The target is an MmcQ/YjbR family DNA-binding protein from Sphingobacteriaceae: MQDKTILALTFIRQVVLTLPDVYEQICFDTPAFYVNKNIFARLKEDGENLVIHTIEREKWMDKDPKTFFITDHYLKYKYMLVNLDRVEPEDLRQLLLTAFKTRASKTTLKKKH

The starting binder is a 123-residue nanobody: EVQLVESGGGLVKPGGSLRLSCAASGFTFSSYAMAWFRQAPGKEREFVSAIFRSGVTLYARSVKGRFTISRDNAKNSLYLQMNSLRAEDTAVYYCAAMRRLLVDARTGSSGYWGQGTLVTVSS

Predicted complex (target, then binder):
Amino acid sequence: MQDKTILALTFIRQVVLTLPDVYEQICFDTPAFYVNKNIFARLKEDGENLVIHTIEREKWMDKDPKTFFITDHYLKYKYMLVNLDRVEPEDLRQLLLTAFKTRASKTTLKKKH
Amino acid sequence: EVQLVESGGGLVKPGGSLRLSCAASGFTFSSYAMAWFRQAPGKEREFVSAIFRSGVTLYARSVKGRFTISRDNAKNSLYLQMNSLRAEDTAVYYCAAMRRLLVDARTGSSGYWGQGTLVTVSS
Repeated sequence: MQDKTILALTFIRQVVLTLPDVYEQICFDTPAFYVNKNIFARLKEDGENLVIHTIEREKWMDKDPKTFFITDHYLKYKYMLVNLDRVEPEDLRQLLLTAFKTRASKTTLKKKH
Repeated sequence: EVQLVESGGGLVKPGGSLRLSCAASGFTFSSYAMAWFRQAPGKEREFVSAIFRSGVTLYARSVKGRFTISRDNAKNSLYLQMNSLRAEDTAVYYCAAMRRLLVDARTGSSGYWGQGTLVTVSS
């Protein structure tokens, strides 16, 4: 499990940990990524799926429901599951950057430039 | 037939440099993410560096700042410039081609892999 996730986690860390006010902590025994005090991405315990904050999940789920999906637990929350074994890296990058921008404070967003 | 052929390994003193190359054939090189992994004697194969189609690069913490990955899609080639080499960098280095972010390096069951080139860092 850890061997197969190392590339995905390295990719996620490199995309988000250089962004302002982003940090990583363990949540439910897996890596989770926060901006300010808002979680925006978390590796699921299965080592195959990422939980990501999004206000656009219908768009993604319509594009590829095998890759982008929810379970009943997430029905009333603004999160989506992403299958790391199926997702294109460029789609994952877009999702991570959008989640950061949506969850970040206005002060944090001004630090980017 | 898919082939990934590594070259450029050898014996080098600590602090030295080597440049590894990987020649690819039998697939559409530009559509794959490319990576270097390494395996020291008695250890599991570990991630070293990757470069995606977009040009985005990744590095293991142990090599960041010392190693530089690059690719030339016109020549179907992947490179690893290794500077400030340490004894801990001694390993067989493998070229890999991948389409997905979950890669089981232990079994080699996802993606294409080369046969490796030996790098020995010794005083």

The site combines a helix bearing target Ile6, Leu7, Ala8, Thr10, Phe11 and Gln14 with the start of another at Pro89 and Glu90, and loops containing Lys4, Glu48, Leu84 and Asp85. Numbering is sequential along each chain rather than by an antibody scheme. All structures and outcomes in this ranked series of variants come from computation, not experiment. Each candidate is compared with the parent sequence, the best design up to that point.

The first swap, V103I, enlarges a CDR3 valine whose backbone hydrogen-bonds to that of target Lys4. It is predicted to leave the nanobody an about equally good binder and is not kept. Ile103 rests against target Leu7, with no evident net gain.

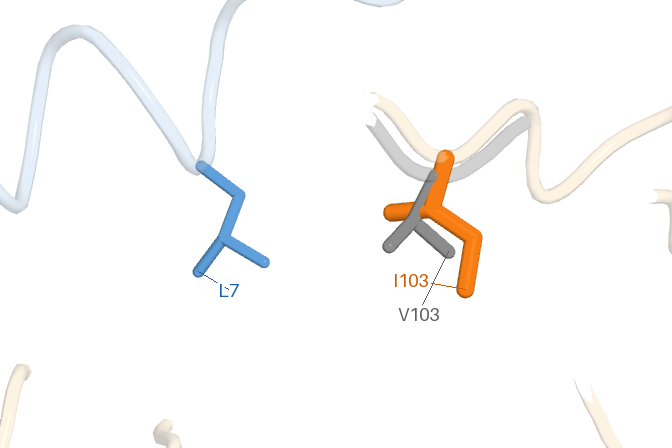
V103I beside target Leu7, with the old side chain gray, the new one orange and target residues blue. Here and below, any dashes link polar atoms that lie close in one sampled model; the text follows the consensus of the predictions, so the two can differ.

S54D/R100G replaces a CDR2 serine hydrogen-bonded to target Glu90 and a CDR3 arginine lying against target Asp85. For predicted binding, the pair is highly beneficial, and it becomes the parent sequence. Asp54 faces the like charge of target Glu90 and Gly100 makes little contact, but binder Leu101 gains a backbone hydrogen bond with target Leu84. Glycine may let the loop settle closer, although the swaps are not tested separately.

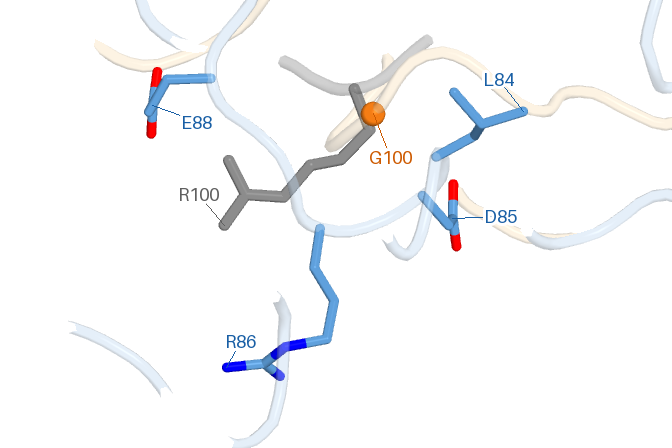
R100G near target Leu84, Asp85, Arg86 and Glu88.

In CDR3, R99L/L102H alters an arginine that grazes target Asp85 and a leucine nestled among target Thr5, Glu48, Leu84 and Asp85. Modelled binding is greatly weakened relative to the parent sequence. No reliable pose emerges, so contacts cannot explain the loss.

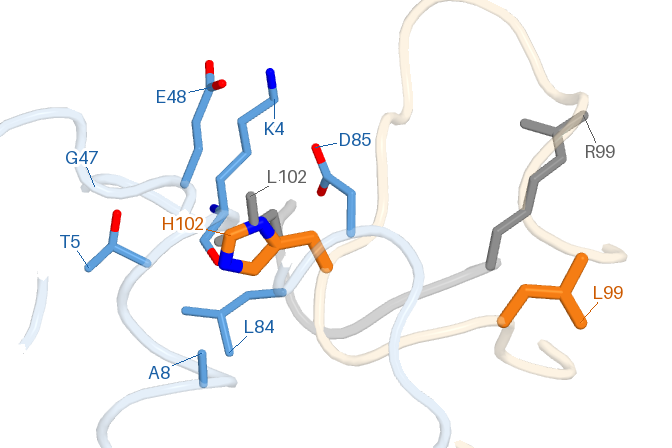
R99L/L102H with target Lys4, Thr5, Glu48, Leu84 and Asp85.

L102R/V103M changes the same leucine and the valine paired with target Lys4. Per the model, it probably lowers affinity sharply. Arg102 forms a salt bridge with target Asp85 and a hydrogen bond to the backbone of target Gly47, while Met103 hardly engages. Placing arginine near the positive charge of target Lys4 may offset these gains.

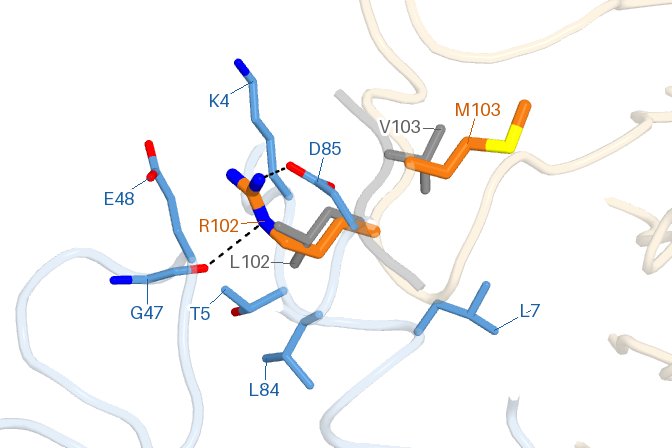
L102R/V103M with target Lys4, Gly47, Glu48 and Asp85.

G100N adds a side chain where glycine only brushes target Leu7, Leu84 and Asp85. This swap is predicted to strongly disfavor complex formation. The nanobody cannot be placed with confidence, but the loop plausibly needs glycine's small size or backbone freedom.

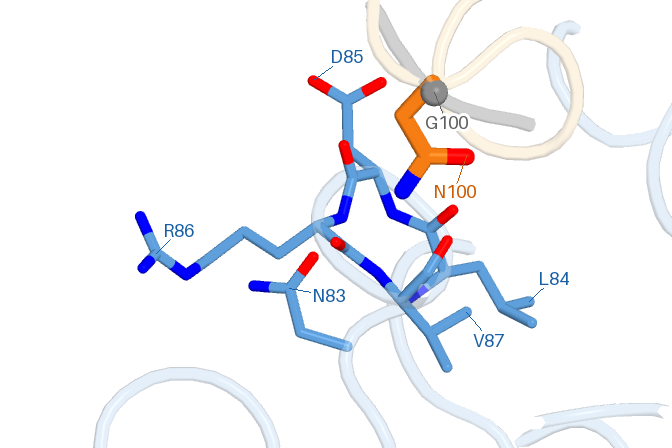
G100N laid onto the parent's pose, near target Asn83 to Val87.

G100K/L101M replaces that glycine and binder Leu101, which touches target Leu7 and Ala8 and shares backbone hydrogen bonds with Ala8 and Leu84. The pair is expected to leave the nanobody a weaker binder. Lys100 forms a salt bridge with target Asp85, and Met101 reaches target Ala8, Phe11 and Leu92. Both backbone bonds are absent, however, suggesting that the seating of the loop matters more than added side-chain contacts.

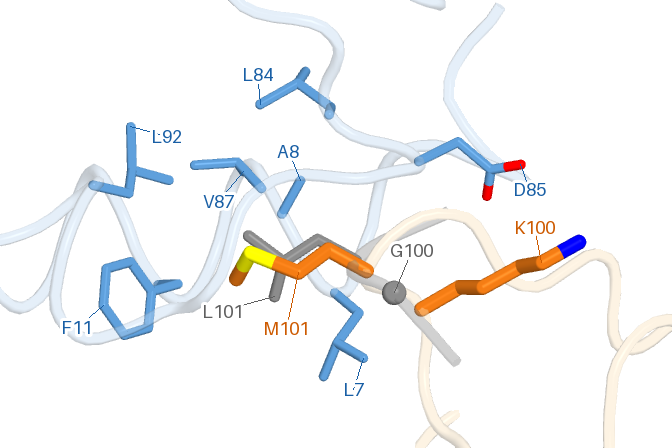
G100K/L101M with target Ala8, Phe11, Leu84, Asp85 and Leu92.

F52L/L102G trims a CDR2 phenylalanine lying on target Phe11 and Pro89, along with the leucine among target Thr5, Glu48, Leu84 and Asp85. For computed binding, this is detrimental. Leu52 keeps the phenylalanine's partners, whereas Gly102 gives up nearly all its packing, the likelier source of the loss.

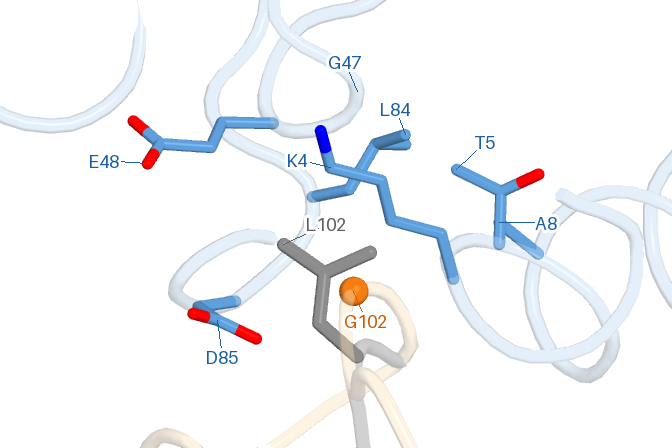
L102G with target Thr5, Glu48, Leu84 and Asp85.

V103W/S110H alters the valine bonded to target Lys4 and a CDR3 serine with no lasting target contact. Predicted binding is weakened relative to the parent sequence. Trp103 retains the backbone bond and His110 hydrogen-bonds to target Asp85, but binder Leu101 shifts its packing from target Leu7 to Phe11. The added bulk may disturb the loop.

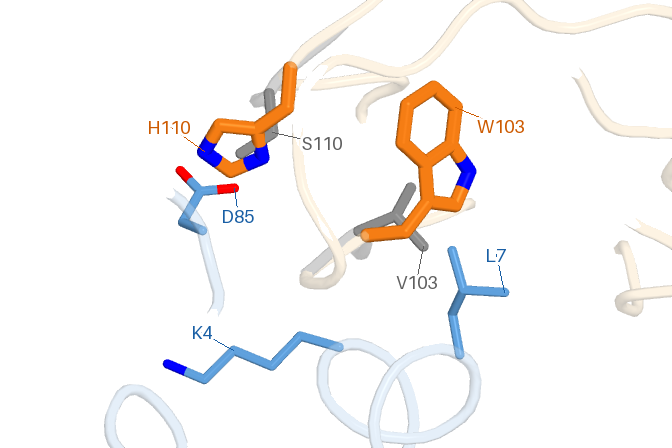
V103W/S110H with target Lys4, Leu7 and Asp85.

F52L now appears alone, replacing the ring that meets target Phe11 and Pro89. Per the model, it probably boosts affinity, and it is carried forward. Leu52 holds both contacts, and binder Ala50 and Val103 now reach target Leu7, although binder Leu101 and Leu58 lose their packing against target Leu7 and Gln14, respectively. The smaller side chain may allow a snugger fit. The result also points to L102G as the harmful swap in the earlier pair.

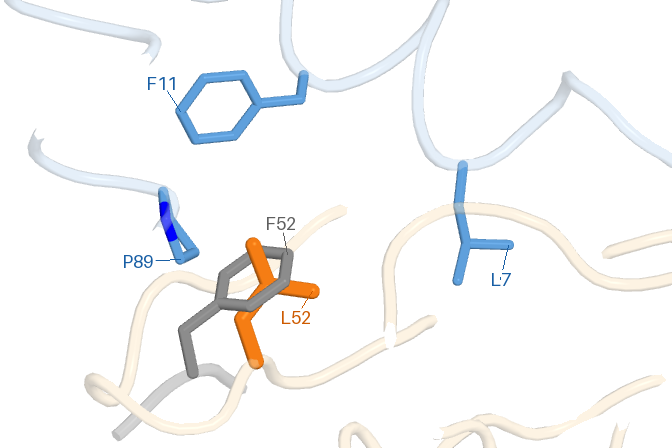
F52L with target Leu7, Phe11 and Pro89.

In CDR2, A50I/V56D changes the alanine against target Leu7 and a valine skimming target Phe11, Gln14 and Arg93. The model suggests that this strongly disfavors complex formation. Asp56 forms a salt bridge with target Arg93, but the pose shifts and binder Leu52 leaves target Phe11 and Pro89. Isoleucine may be too large for the space beside target Leu7.

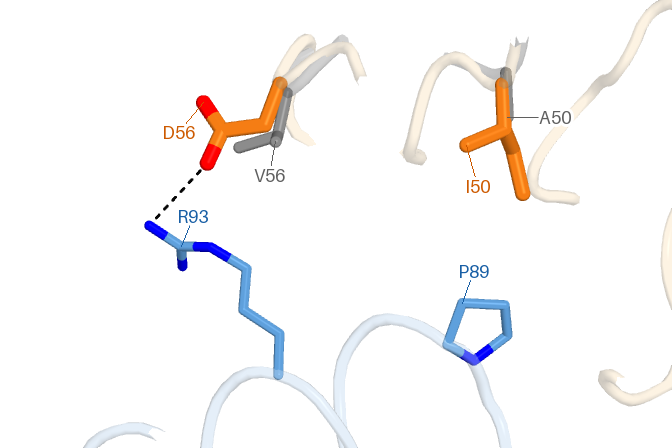
A50I/V56D near target Pro89 and Arg93, with the old binder laid onto the new pose.

R53Q/L101V replaces a CDR2 arginine salt-bridged to target Glu88 and the leucine whose backbone pairs with target Ala8 and Leu84. It leaves the nanobody a much weaker binder in the prediction, with no dependable pose. Losing the charge pair or branching close to the backbone could each be responsible.

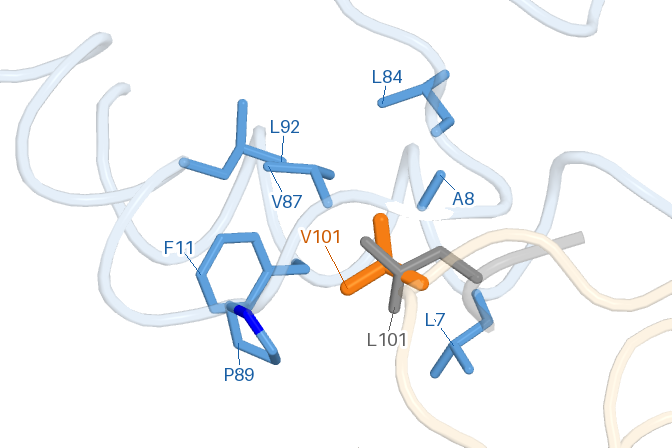
L101V with target Leu7, Ala8, Phe11 and Leu84.

V56L/L102R enlarges the valine near target Phe11 and again replaces the leucine among target Thr5, Glu48, Leu84 and Asp85. For modelled binding, it is severely detrimental. Leu56 meets target Phe11, and salt bridges join binder Arg102 to target Asp85 and binder Asp104 to target Lys4. Both candidates carrying Arg102 fare badly, perhaps because its charge is costly to bury beside target Lys4.

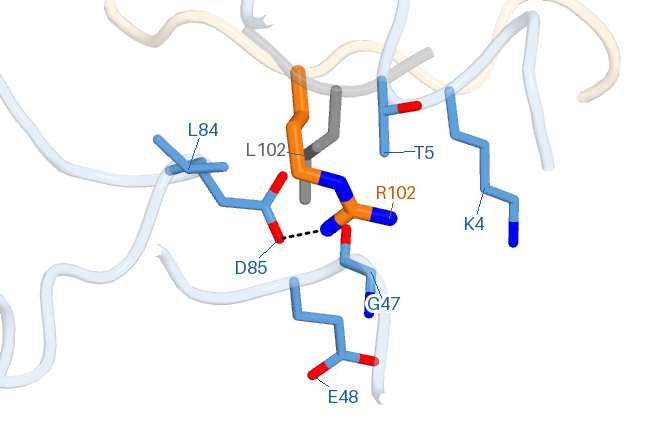
L102R with target Lys4, Thr5, Gly47, Glu48, Leu84 and Asp85.

A50R/G100V replaces the alanine on target Leu7 and the glycine, whose backbone now hydrogen-bonds to target Asp85. Computed binding is far weaker than for the parent sequence. No trustworthy pose results, though crowding at either small residue would agree with the earlier candidates.

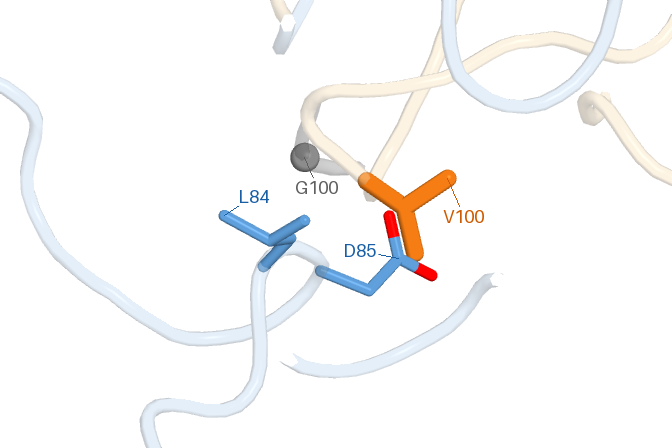
G100V laid onto the parent's pose, beside target Leu84 and Asp85.

D54S/V56E changes two peripheral residues, an aspartate near target Pro89 and Glu90 and the valine near target Phe11, Gln14 and Arg93. Per the model, it probably does not alter affinity, and the parent sequence stands. Ser54 makes no stable contact, while Glu56 touches target Phe11 and forms a salt bridge with target Arg93. Charges at this edge may be too exposed to water to matter much.

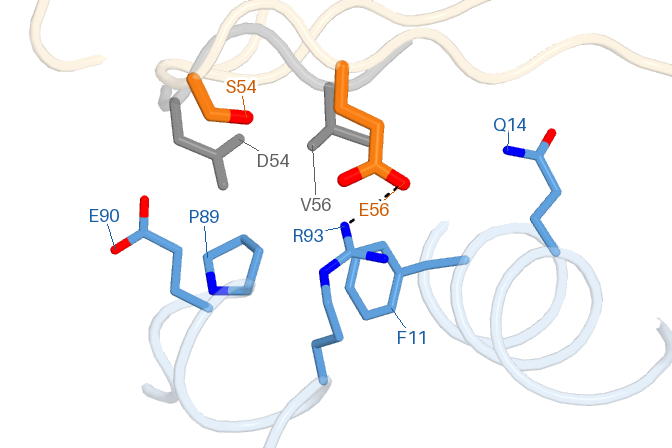
D54S/V56E with target Phe11, Gln14, Pro89, Glu90 and Arg93.

Y59Q/V103D replaces a CDR2 tyrosine grazing target Thr10 and the valine that contacts target Lys4 and Leu7. It is expected to disfavor complex formation heavily. Gln59 makes a backbone hydrogen bond to target Gln14 and Asp103 keeps the bond to target Lys4, but the packing against Leu7 disappears, as does the bond from binder Leu102 to target Asp85. A carboxylate probably suits this hydrophobic spot poorly.

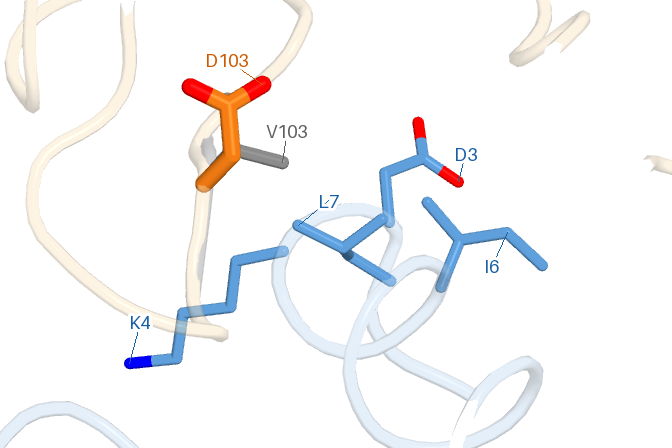
V103D with target Asp3, Lys4, Ile6 and Leu7.

A33N/T57P alters a CDR1 alanine without persistent target contact and a CDR2 threonine whose backbone hydrogen-bonds to target Gln14. The pair is predicted to leave the nanobody a stronger binder and is kept. Asn33 remains unengaged and Pro57 preserves the bond, so the contacts do not explain the gain. Proline may stiffen CDR2, but either swap could contribute.

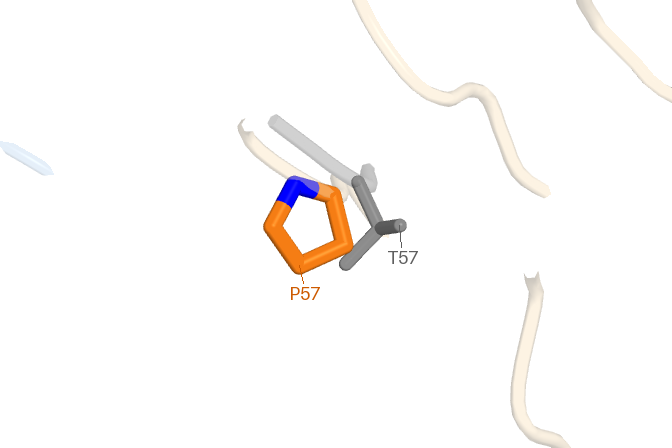
T57P, with no target residue close enough to be drawn.

The best design overall carries A33N/F52L/S54D/T57P/R100G and has a confidently modelled interface, with predicted binding far better than at the start: EVQLVESGGGLVKPGGSLRLSCAASGFTFSSYNMAWFRQAPGKEREFVSAILRDGVPLYARSVKGRFTISRDNAKNSLYLQMNSLRAEDTAVYYCAAMRGLLVDARTGSSGYWGQGTLVTVSS

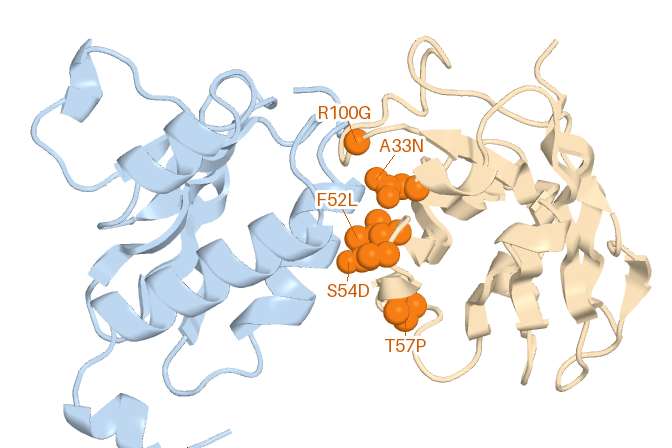
The final complex, with the target pale blue, the binder pale orange and side chains that differ from the start as orange spheres.

The predictions favor a binder that lays its CDR3 backbone directly against this target, with Leu101 bonded to target Ala8 and Leu84, Leu102 to target Asp85 and Val103 to target Lys4. They prefer glycine at binder position 100, leucines at 101 and 102, and a modest aliphatic residue, valine or isoleucine, at 103. Hydrophobic binder residues Phe37, Phe47, Ala50, Leu58 and Met98 cover the helix face formed by target Ile6, Leu7, Thr10 and Phe11. At binder position 52, leucine suits target Phe11 and Pro89 better than phenylalanine does, while binder Arg53 pairs with target Glu88, and binder Asn33 and Pro57 are favored together.

The candidates predicted to bind worse include those that add bulk at binder position 50 or 100, replace either of the leucines at 101 and 102, or put a large or charged residue at 103, though most of these swaps are tested only in pairs. New salt bridges do not rescue such candidates, and the predictions favor preserving close hydrophobic fit and backbone hydrogen bonds over adding charge pairs.